The target was cytochrome c from a Bacteroidia bacterium, with the sequence: MKKQSKLQYPIVLALSCILASSAFTDPQIPWVAPEAVNKVENALPHSAEVVSLGKKLYESTCWTCHGLDGKGDGPAAATLQVKPADHTSLKIQSESDGAIFWKISTGRGDMQAYNKLFTVRERWALVHYIRSLSSKR

The starting binder was a nanobody (VHH) of 116 residues: EVQLVESGGGLVQAGGSLRLSCAASGSISGIDAMGWYRQAPGKQRVVVASIFSSGIIDYSNSVKGRFTISRDNAKNTVYLQMNSLKPEDTAVYYCWLLNDGMEQYWGQGTQVTVSS

The predicted pose of the binder on its target:
Amino acid sequence: MKKQSKLQYPIVLALSCILASSAFTDPQIPWVAPEAVNKVENALPHSAEVVSLGKKLYESTCWTCHGLDGKGDGPAAATLQVKPADHTSLKIQSESDGAIFWKISTGRGDMQAYNKLFTVRERWALVHYIRSLSSKR
Amino acid sequence: EVQLVESGGGLVQAGGSLRLSCAASGSISGIDAMGWYRQAPGKQRVVVASIFSSGIIDYSNSVKGRFTISRDNAKNTVYLQMNSLKPEDTAVYYCWLLNDGMEQYWGQGTQVTVSS
């Protein structure tokens, strides 16, 4: 009996190939936030308390890839297709607060989106902590 | 589609007090935060106080202990009580609202001038 089961397999395989192709093409493109997010201002005043909150979150979640000092050298970094950003670098430190917030929120490739895991306040606190990492360059 | 209406600015002597208020209206689908920024002459606009939907409040170090932010959720209105005002507090104060993560709305600003 020659049923339509073979016709349904190509659709599933095509979807799988699309997902795989997206993963391979993204790591070589520079990660540039939309220009509009550069206008978005940090919702949190700078304070020792906010930086400490950001540090706590970073050390619970971000460090395995970015490292405890933020240099992109965490224990999982070698397994990733794209090197984690060095948060101490002038390249990252020259980005706007809105761009950093957007990247944390949206994710790309091996860096997952955090808009569902961290509140808006917590993501802005991570931005404050990332700014403090410039002293470790 | 969000409109912010500010009031309460003015001229006051050092050591004095002012209360700012700001009412939000329009199509509000999810307020993440409301707050106050200020811009002193020749300086970048900076956040001085924020109140988040959770009720968590954050102040800049320069105003902590002197300024109090509060919110009336039923009216979508935020207030800034400014006590012990200093000449350094002279700025245009902007009401601010963050909606749906990254949608920012700004009031037109109200001048606060603190004279010695």

The site combined a target loop, running from Val40 through Pro45, with helical residues including Phe101, Trp102, Val120 and Arg121. The nanobody met the loop partly through its framework, with Tyr37, Arg45 and Trp106 gathered around target Glu41. Its CDR2 spanned the loop and target Arg121, while CDR1 touched target Val120 and CDR3 reached the aromatic pair. Residues are numbered sequentially along each chain, not by an antibody scheme.

All structures and outcomes came from a model's predictions for each variant, and none was measured. Each design was made from, and compared with, the best one so far, called the reference.

The first design carried the swap F52L in CDR2, and the modelled interface deteriorated sharply. In the reference, binder Phe52 had rested against target Ala43, Leu44 and Arg121, linking the loop to a helix. With leucine, the nanobody could no longer be placed with confidence. Leucine is also hydrophobic, but it is smaller and lacks a flat ring, so shape probably mattered here.

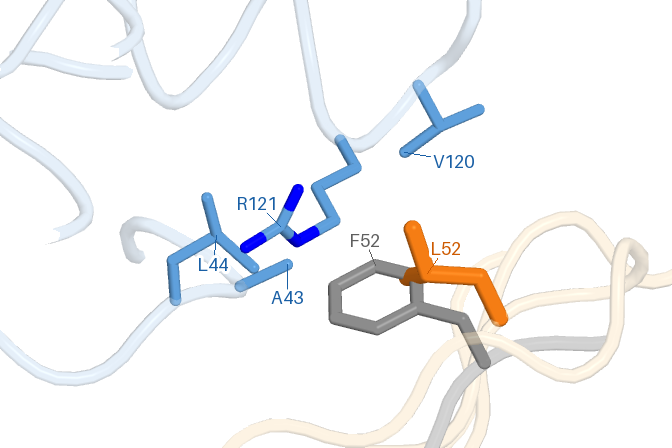
The F52L swap beside target Ala43, Leu44, Val120 and Arg121, with the old side chain in gray, the new one in orange and target residues in blue. Only one of the repeated predictions is pictured each time, with dashes for its possible hydrogen bonds; some don't hold up in repeat predictions, and the text doesn't count them.

Combining G30R, I56V and G101R improved the modelled interface. In CDR2, Val56 lay against target Arg121 as isoleucine had. Neither new arginine, in CDR1 or CDR3, made a lasting contact, although the binder's old Gly101 had grazed target Phe101 and Val120. Elsewhere, binder Phe52 now reached target Val120, and binder Leu98 met target Trp124. This added packing may explain the gain, but no single swap could be credited. The design became the reference.

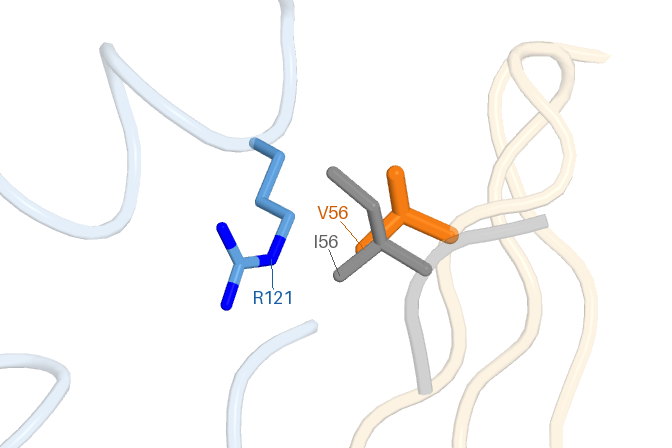
The I56V swap next to target Arg121.

When S50K, F52M and Q104S were made together, the modelled interface deteriorated greatly. Binder Ser50 in CDR2 and Gln104 in CDR3 had formed hydrogen bonds to the target backbone at Ala43 and Glu41, respectively. The swaps lengthened the first side chain, shortened the second and removed the ring of binder Phe52. Any of these could have spoiled the fit, and the variant gave no reliable arrangement from which to judge.

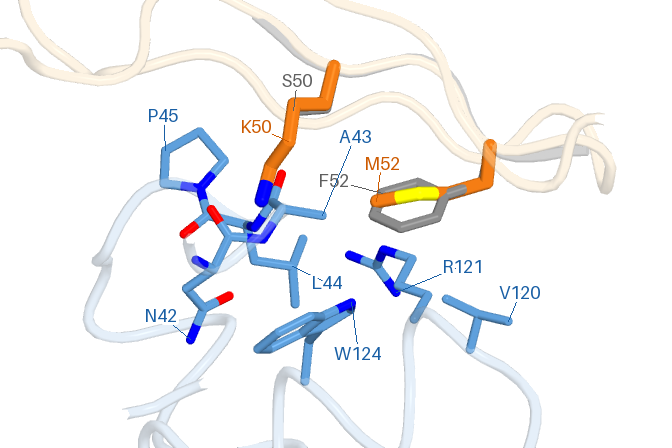
F52M and S50K, laid onto the earlier design's pose, near target Asn42 to Pro45, Val120, Arg121 and Trp124.

The CDR2 swap D58S made the modelled interface deteriorate. Binder Asp58 had lain against target Leu44 and Pro45 and formed a salt bridge with target Arg121. Serine still touched the proline and hydrogen-bonded to the arginine, but it lost the leucine contact and the charge pairing. A short, neutral side chain seemed to be only a partial substitute.

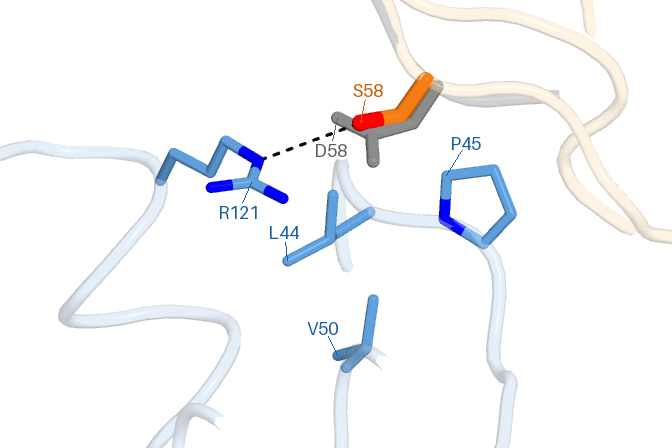
The D58S swap among target Leu44, Pro45, Val50 and Arg121.

With M102I in CDR3, the modelled interface improved. Methionine had touched target Val37, Val40, Gly98, Phe101 and Trp102, whereas isoleucine kept only Val40 and the aromatic pair. In addition, binder Ser60 met target Pro45, and binder Gln104 gained a hydrogen bond to the backbone of target Lys39. Isoleucine is branched and less flexible than methionine, so it may have steadied CDR3 on this hydrophobic patch despite its shorter reach. The swap was carried forward.

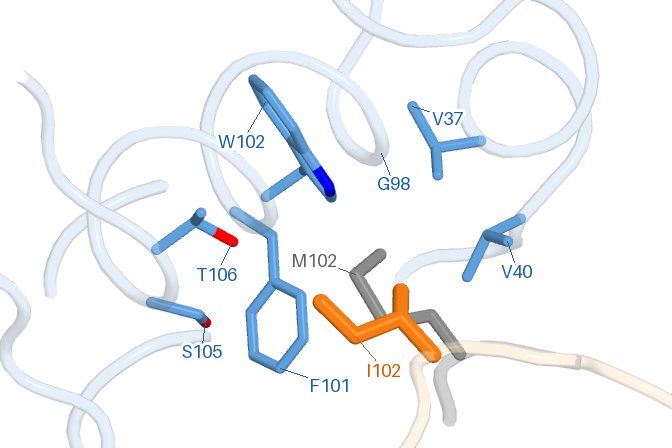
The M102I swap with target residues including Val37, Val40, Phe101 and Trp102.

The next design joined D32E in CDR1 to W96F and L98V in CDR3, and its modelled interface deteriorated markedly. Binder Glu32 and Phe96 retained their predecessors' contacts with target Val120 and Ala43, respectively, but the shorter Val98 fell away from target Trp124. Binder Phe52 lost target Ala43, and the contacts gained alongside M102I disappeared. A salt bridge from binder Arg45 to target Glu41 did not compensate. Thinner hydrophobic packing was a plausible cause, though the swaps were not separated.

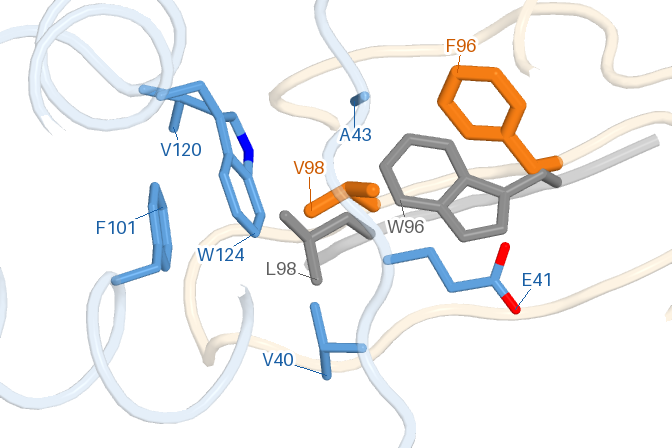
L98V and W96F with target residues including Ala43, Val120 and Trp124.

After I57T, the modelled interface was essentially unchanged. Although this CDR2 position lay between binder residues that touched target Arg121, neither isoleucine nor threonine engaged the target consistently. That probably explained why a more polar side chain was tolerated. The reference kept Ile57.

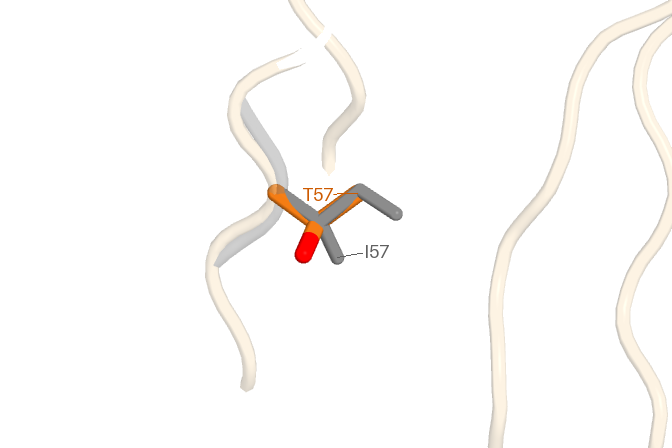
The I57T swap, with no target residue close enough to be drawn.

The swap D32F caused a large deterioration of the modelled interface. Binder Asp32 had rested on target Val120, and with phenylalanine the model found no dependable placement for the nanobody. A hydrophobic ring might seem a natural partner for valine, but the position may have had little room, or may have benefited from a negative charge near target Arg123.

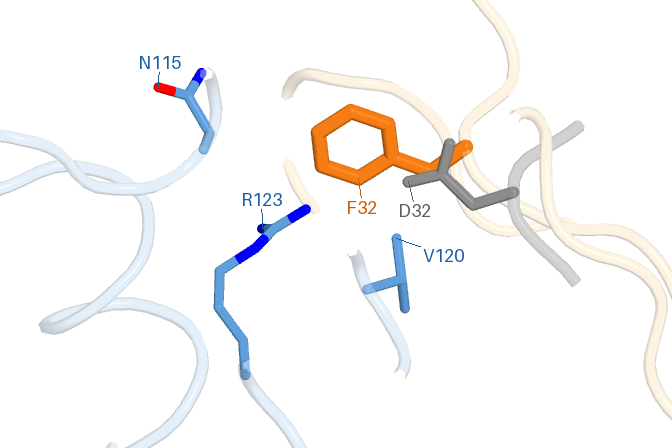
The D32F swap near target Asn115, Val120 and Arg123.

The modelled interface deteriorated with F52Y. Tyrosine preserved the ring and its contacts with target Val120 and Arg121, but gave up target Ala43 and Leu44. Binder Val47 picked up the alanine, while binder Ser60 and Leu98 lost target Pro45 and Trp124. The added hydroxyl, which needs both space and a polar partner, may have displaced the ring from the loop. The penalty was smaller than for leucine, consistent with a preference for an aromatic side chain.

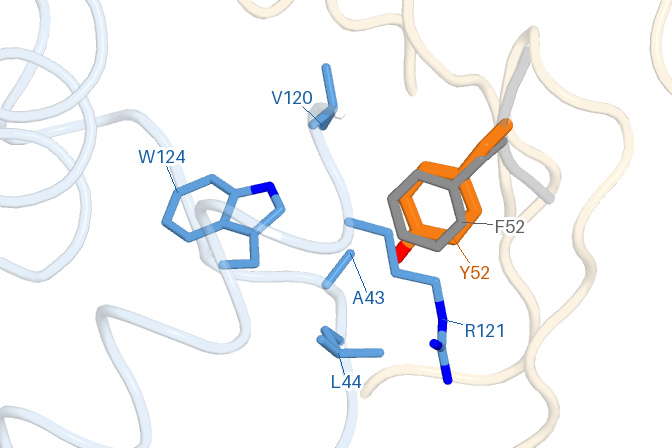
The F52Y swap among target Ala43, Leu44, Val120, Arg121 and Trp124.

In the design carrying D32Q, the modelled interface deteriorated severely. Glutamine still touched target Val120, and the only contact lost was between binder Leu98 and target Trp124, so the contacts hardly explained the size of the effect. Like phenylalanine, glutamine is both larger than aspartate and uncharged. Glutamate had retained the charge in another poorly performing design, but its companion swaps left the roles of size and charge unresolved.

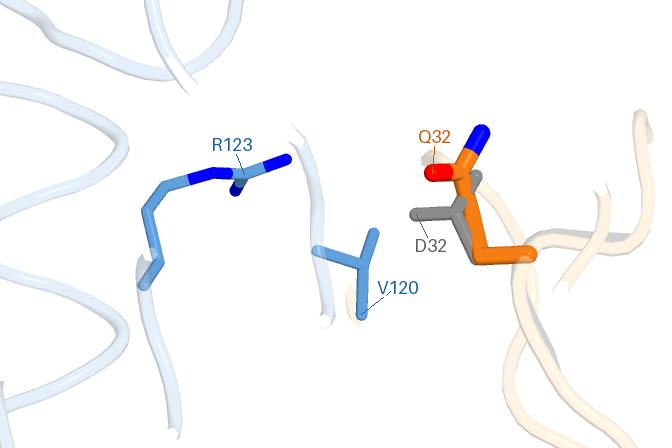
The D32Q swap beside target Val120 and Arg123.

Introducing I102W into CDR3 led to a steep deterioration of the modelled interface. Tryptophan stayed on target Phe101 and Trp102 and extended to Ser105 and Thr106, but it left Val40. Binder Arg45 paired with target Glu41, while binder Ser60 lost target Pro45 and binder Gln104 lost its bond to target Lys39. The bulky ring probably shifted CDR3 on a patch better suited to a medium-sized aliphatic side chain.

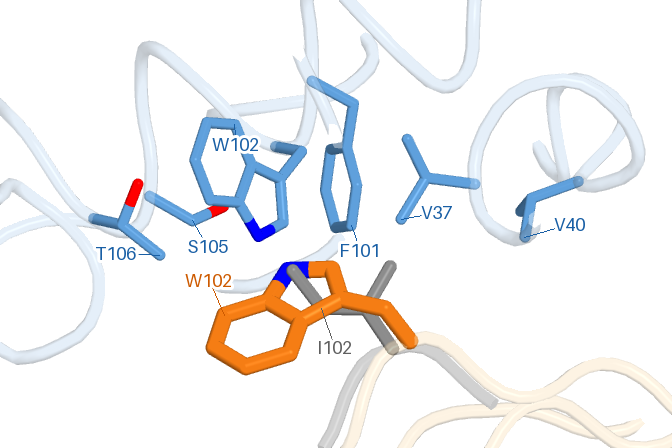
The I102W swap with target Val37, Val40, Phe101, Trp102, Ser105 and Thr106.

The swap S54D in CDR2 improved the modelled interface. Neither serine nor aspartate held a stable contact with the target. Binder Gln104 gained packing against target Glu41 but lost its bond to Lys39, and binder Ser60 parted from target Pro45. These changes offered no clear explanation, although longer-range attraction between the new negative charge and the target's arginines was one possibility. This design became the reference.

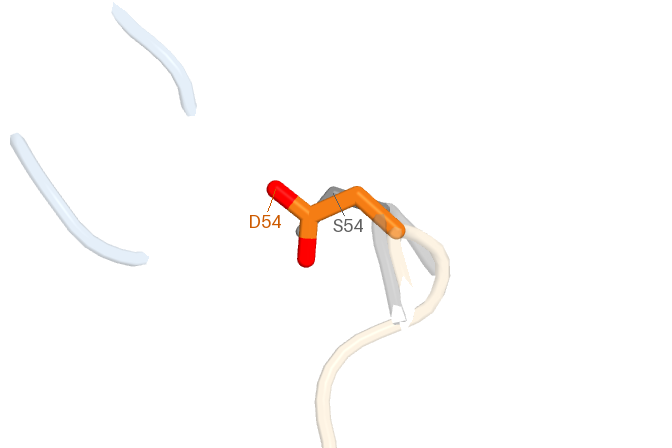
The S54D swap, with no target residue near enough to appear.

With D58G, the modelled interface deteriorated greatly. In the reference, binder Asp58 had pressed against target Leu44, Pro45 and Arg121 while forming its salt bridge to the arginine. Glycine, having no side chain, merely brushed the proline and may also have loosened CDR2. The loss was larger than that seen earlier with serine, suggesting that a hydrogen bond preserved some of what the charged group supplied.

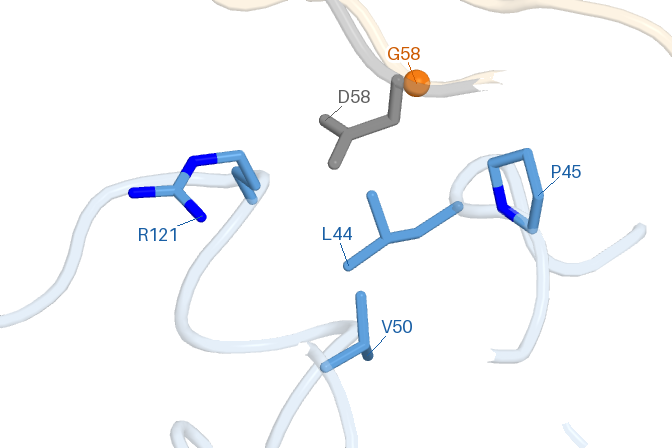
The D58G swap near target Leu44, Pro45, Val50 and Arg121.

The neighboring swap Y59L left the modelled interface about the same. Both side chains only skimmed target Pro45, and a renewed contact between that proline and binder Ser60 brought no evident benefit. The aromatic ring at this CDR2 position apparently contributed little to the interface. The swap was not retained.

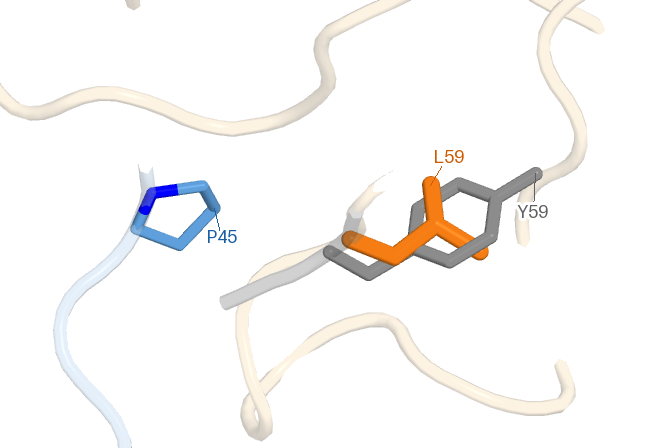
The Y59L swap beside target Pro45.

The modelled interface held level with V56L. Leucine lay against target Arg121 just as valine had, presumably along the nonpolar part of the arginine side chain. Either aliphatic residue appeared adequate for this contact, and the reference kept Val56.

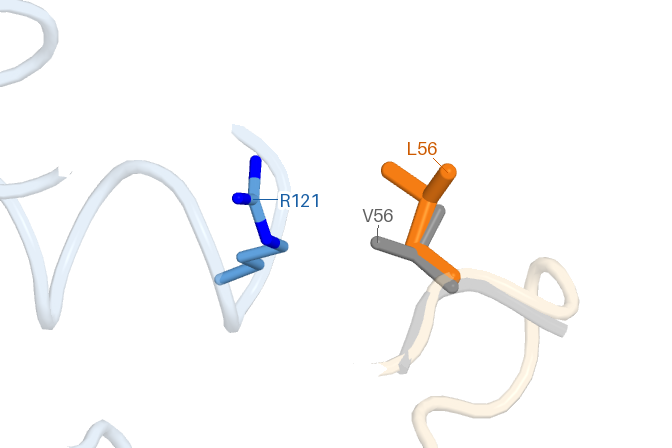
The V56L swap next to target Arg121.

Together, R30G, V56I and R101G restored the starting residues at those positions, and the modelled interface deteriorated sharply. Binder Ile56 still met target Arg121, Gly30 made no regular contact, and Gly101 only grazed target Phe101. However, binder Asp58 lost its packing against target Arg121, and binder Leu98 lost target Trp124. The Leu98 contact had thus arrived with this group of swaps and left on its reversal. An indirect effect on the shape of the binder's loops seemed plausible, but the responsible swap remained unidentified.

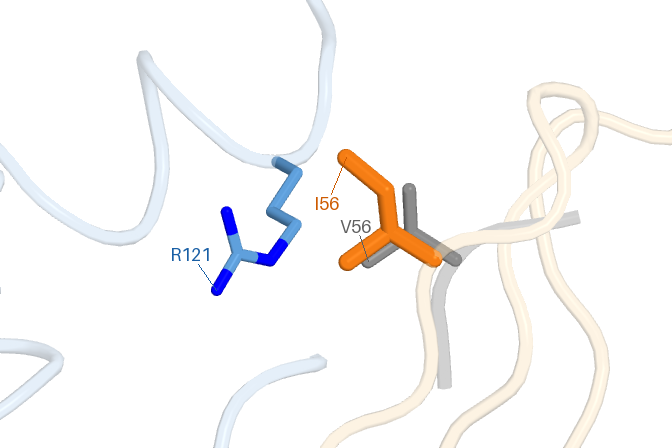
The V56I swap beside target Arg121.

A design combining D58Q, Y59F and Q104R showed a large deterioration of the modelled interface. Binder Gln58 kept target Leu44 and Pro45 but no longer engaged Arg121, and binder Phe59 remained at the fringe of the proline. Binder Arg104 stayed on target Val40 and formed a salt bridge with Glu41, replacing glutamine's packing and backbone hydrogen bond there. Losing the charge at position 58 fitted the earlier results, although the other swaps could also have contributed.

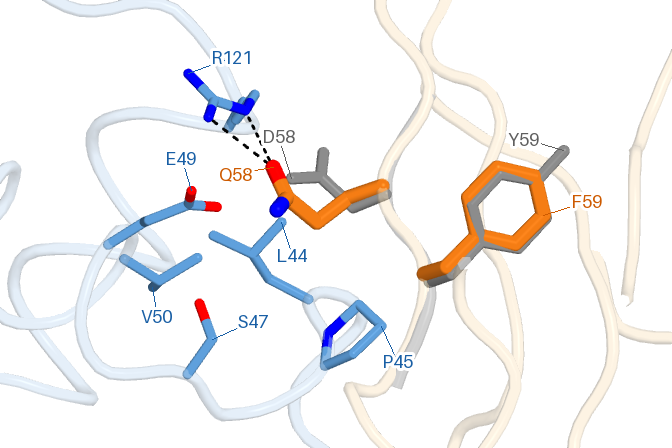
D58Q and Y59F with target residues including Leu44, Pro45, Glu49 and Arg121.

The best design overall was the reference established by S54D, which carried G30R, S54D, I56V, G101R and M102I. Its modelled interface was greatly improved over the start and was predicted with confidence. Its sequence was: EVQLVESGGGLVQAGGSLRLSCAASGSISRIDAMGWYRQAPGKQRVVVASIFSDGVIDYSNSVKGRFTISRDNAKNTVYLQMNSLKPEDTAVYYCWLLNDRIEQYWGQGTQVTVSS

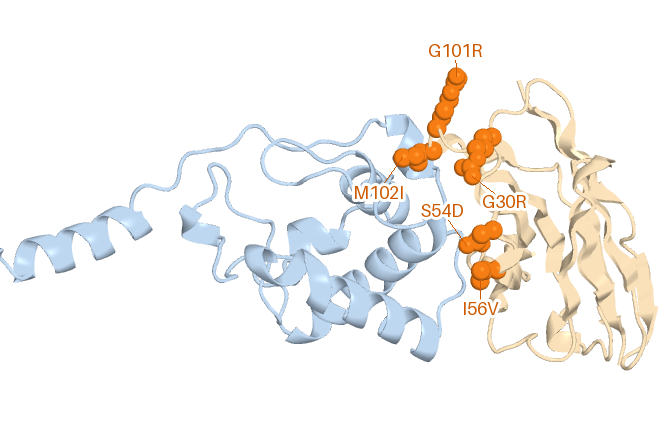
The whole final complex, with the target in pale blue, the binder in pale orange and the side chains that differ from the start as orange spheres.

Taken together, the predictions favored a binder that joined the target's loop to its helices through side chains of closely matched size. In CDR2 this meant phenylalanine at 52, spanning target Ala43, Leu44, Val120 and Arg121, and aspartate at 58, paired with that arginine. Valine or leucine served at 56. In CDR1, aspartate was preferred at 32, beside target Val120. In CDR3, isoleucine at 102 suited target Phe101 and Trp102, while Leu98 reached target Trp124.

The best model also kept hydrogen bonds from binder Tyr37, Ser50 and Gln104 to the backbone of the target loop, along with the framework contacts around target Glu41, although these were not tested individually. Away from direct contact, the predictions favored binder Asp54 and, as a group with Val56, Arg30 and Arg101. Binder positions 57 and 59 tolerated the swaps tried. The changes to avoid, according to the predictions, were removing or hydroxylating the ring at 52, neutralizing 58, placing a larger uncharged residue at 32 and enlarging 102 to tryptophan.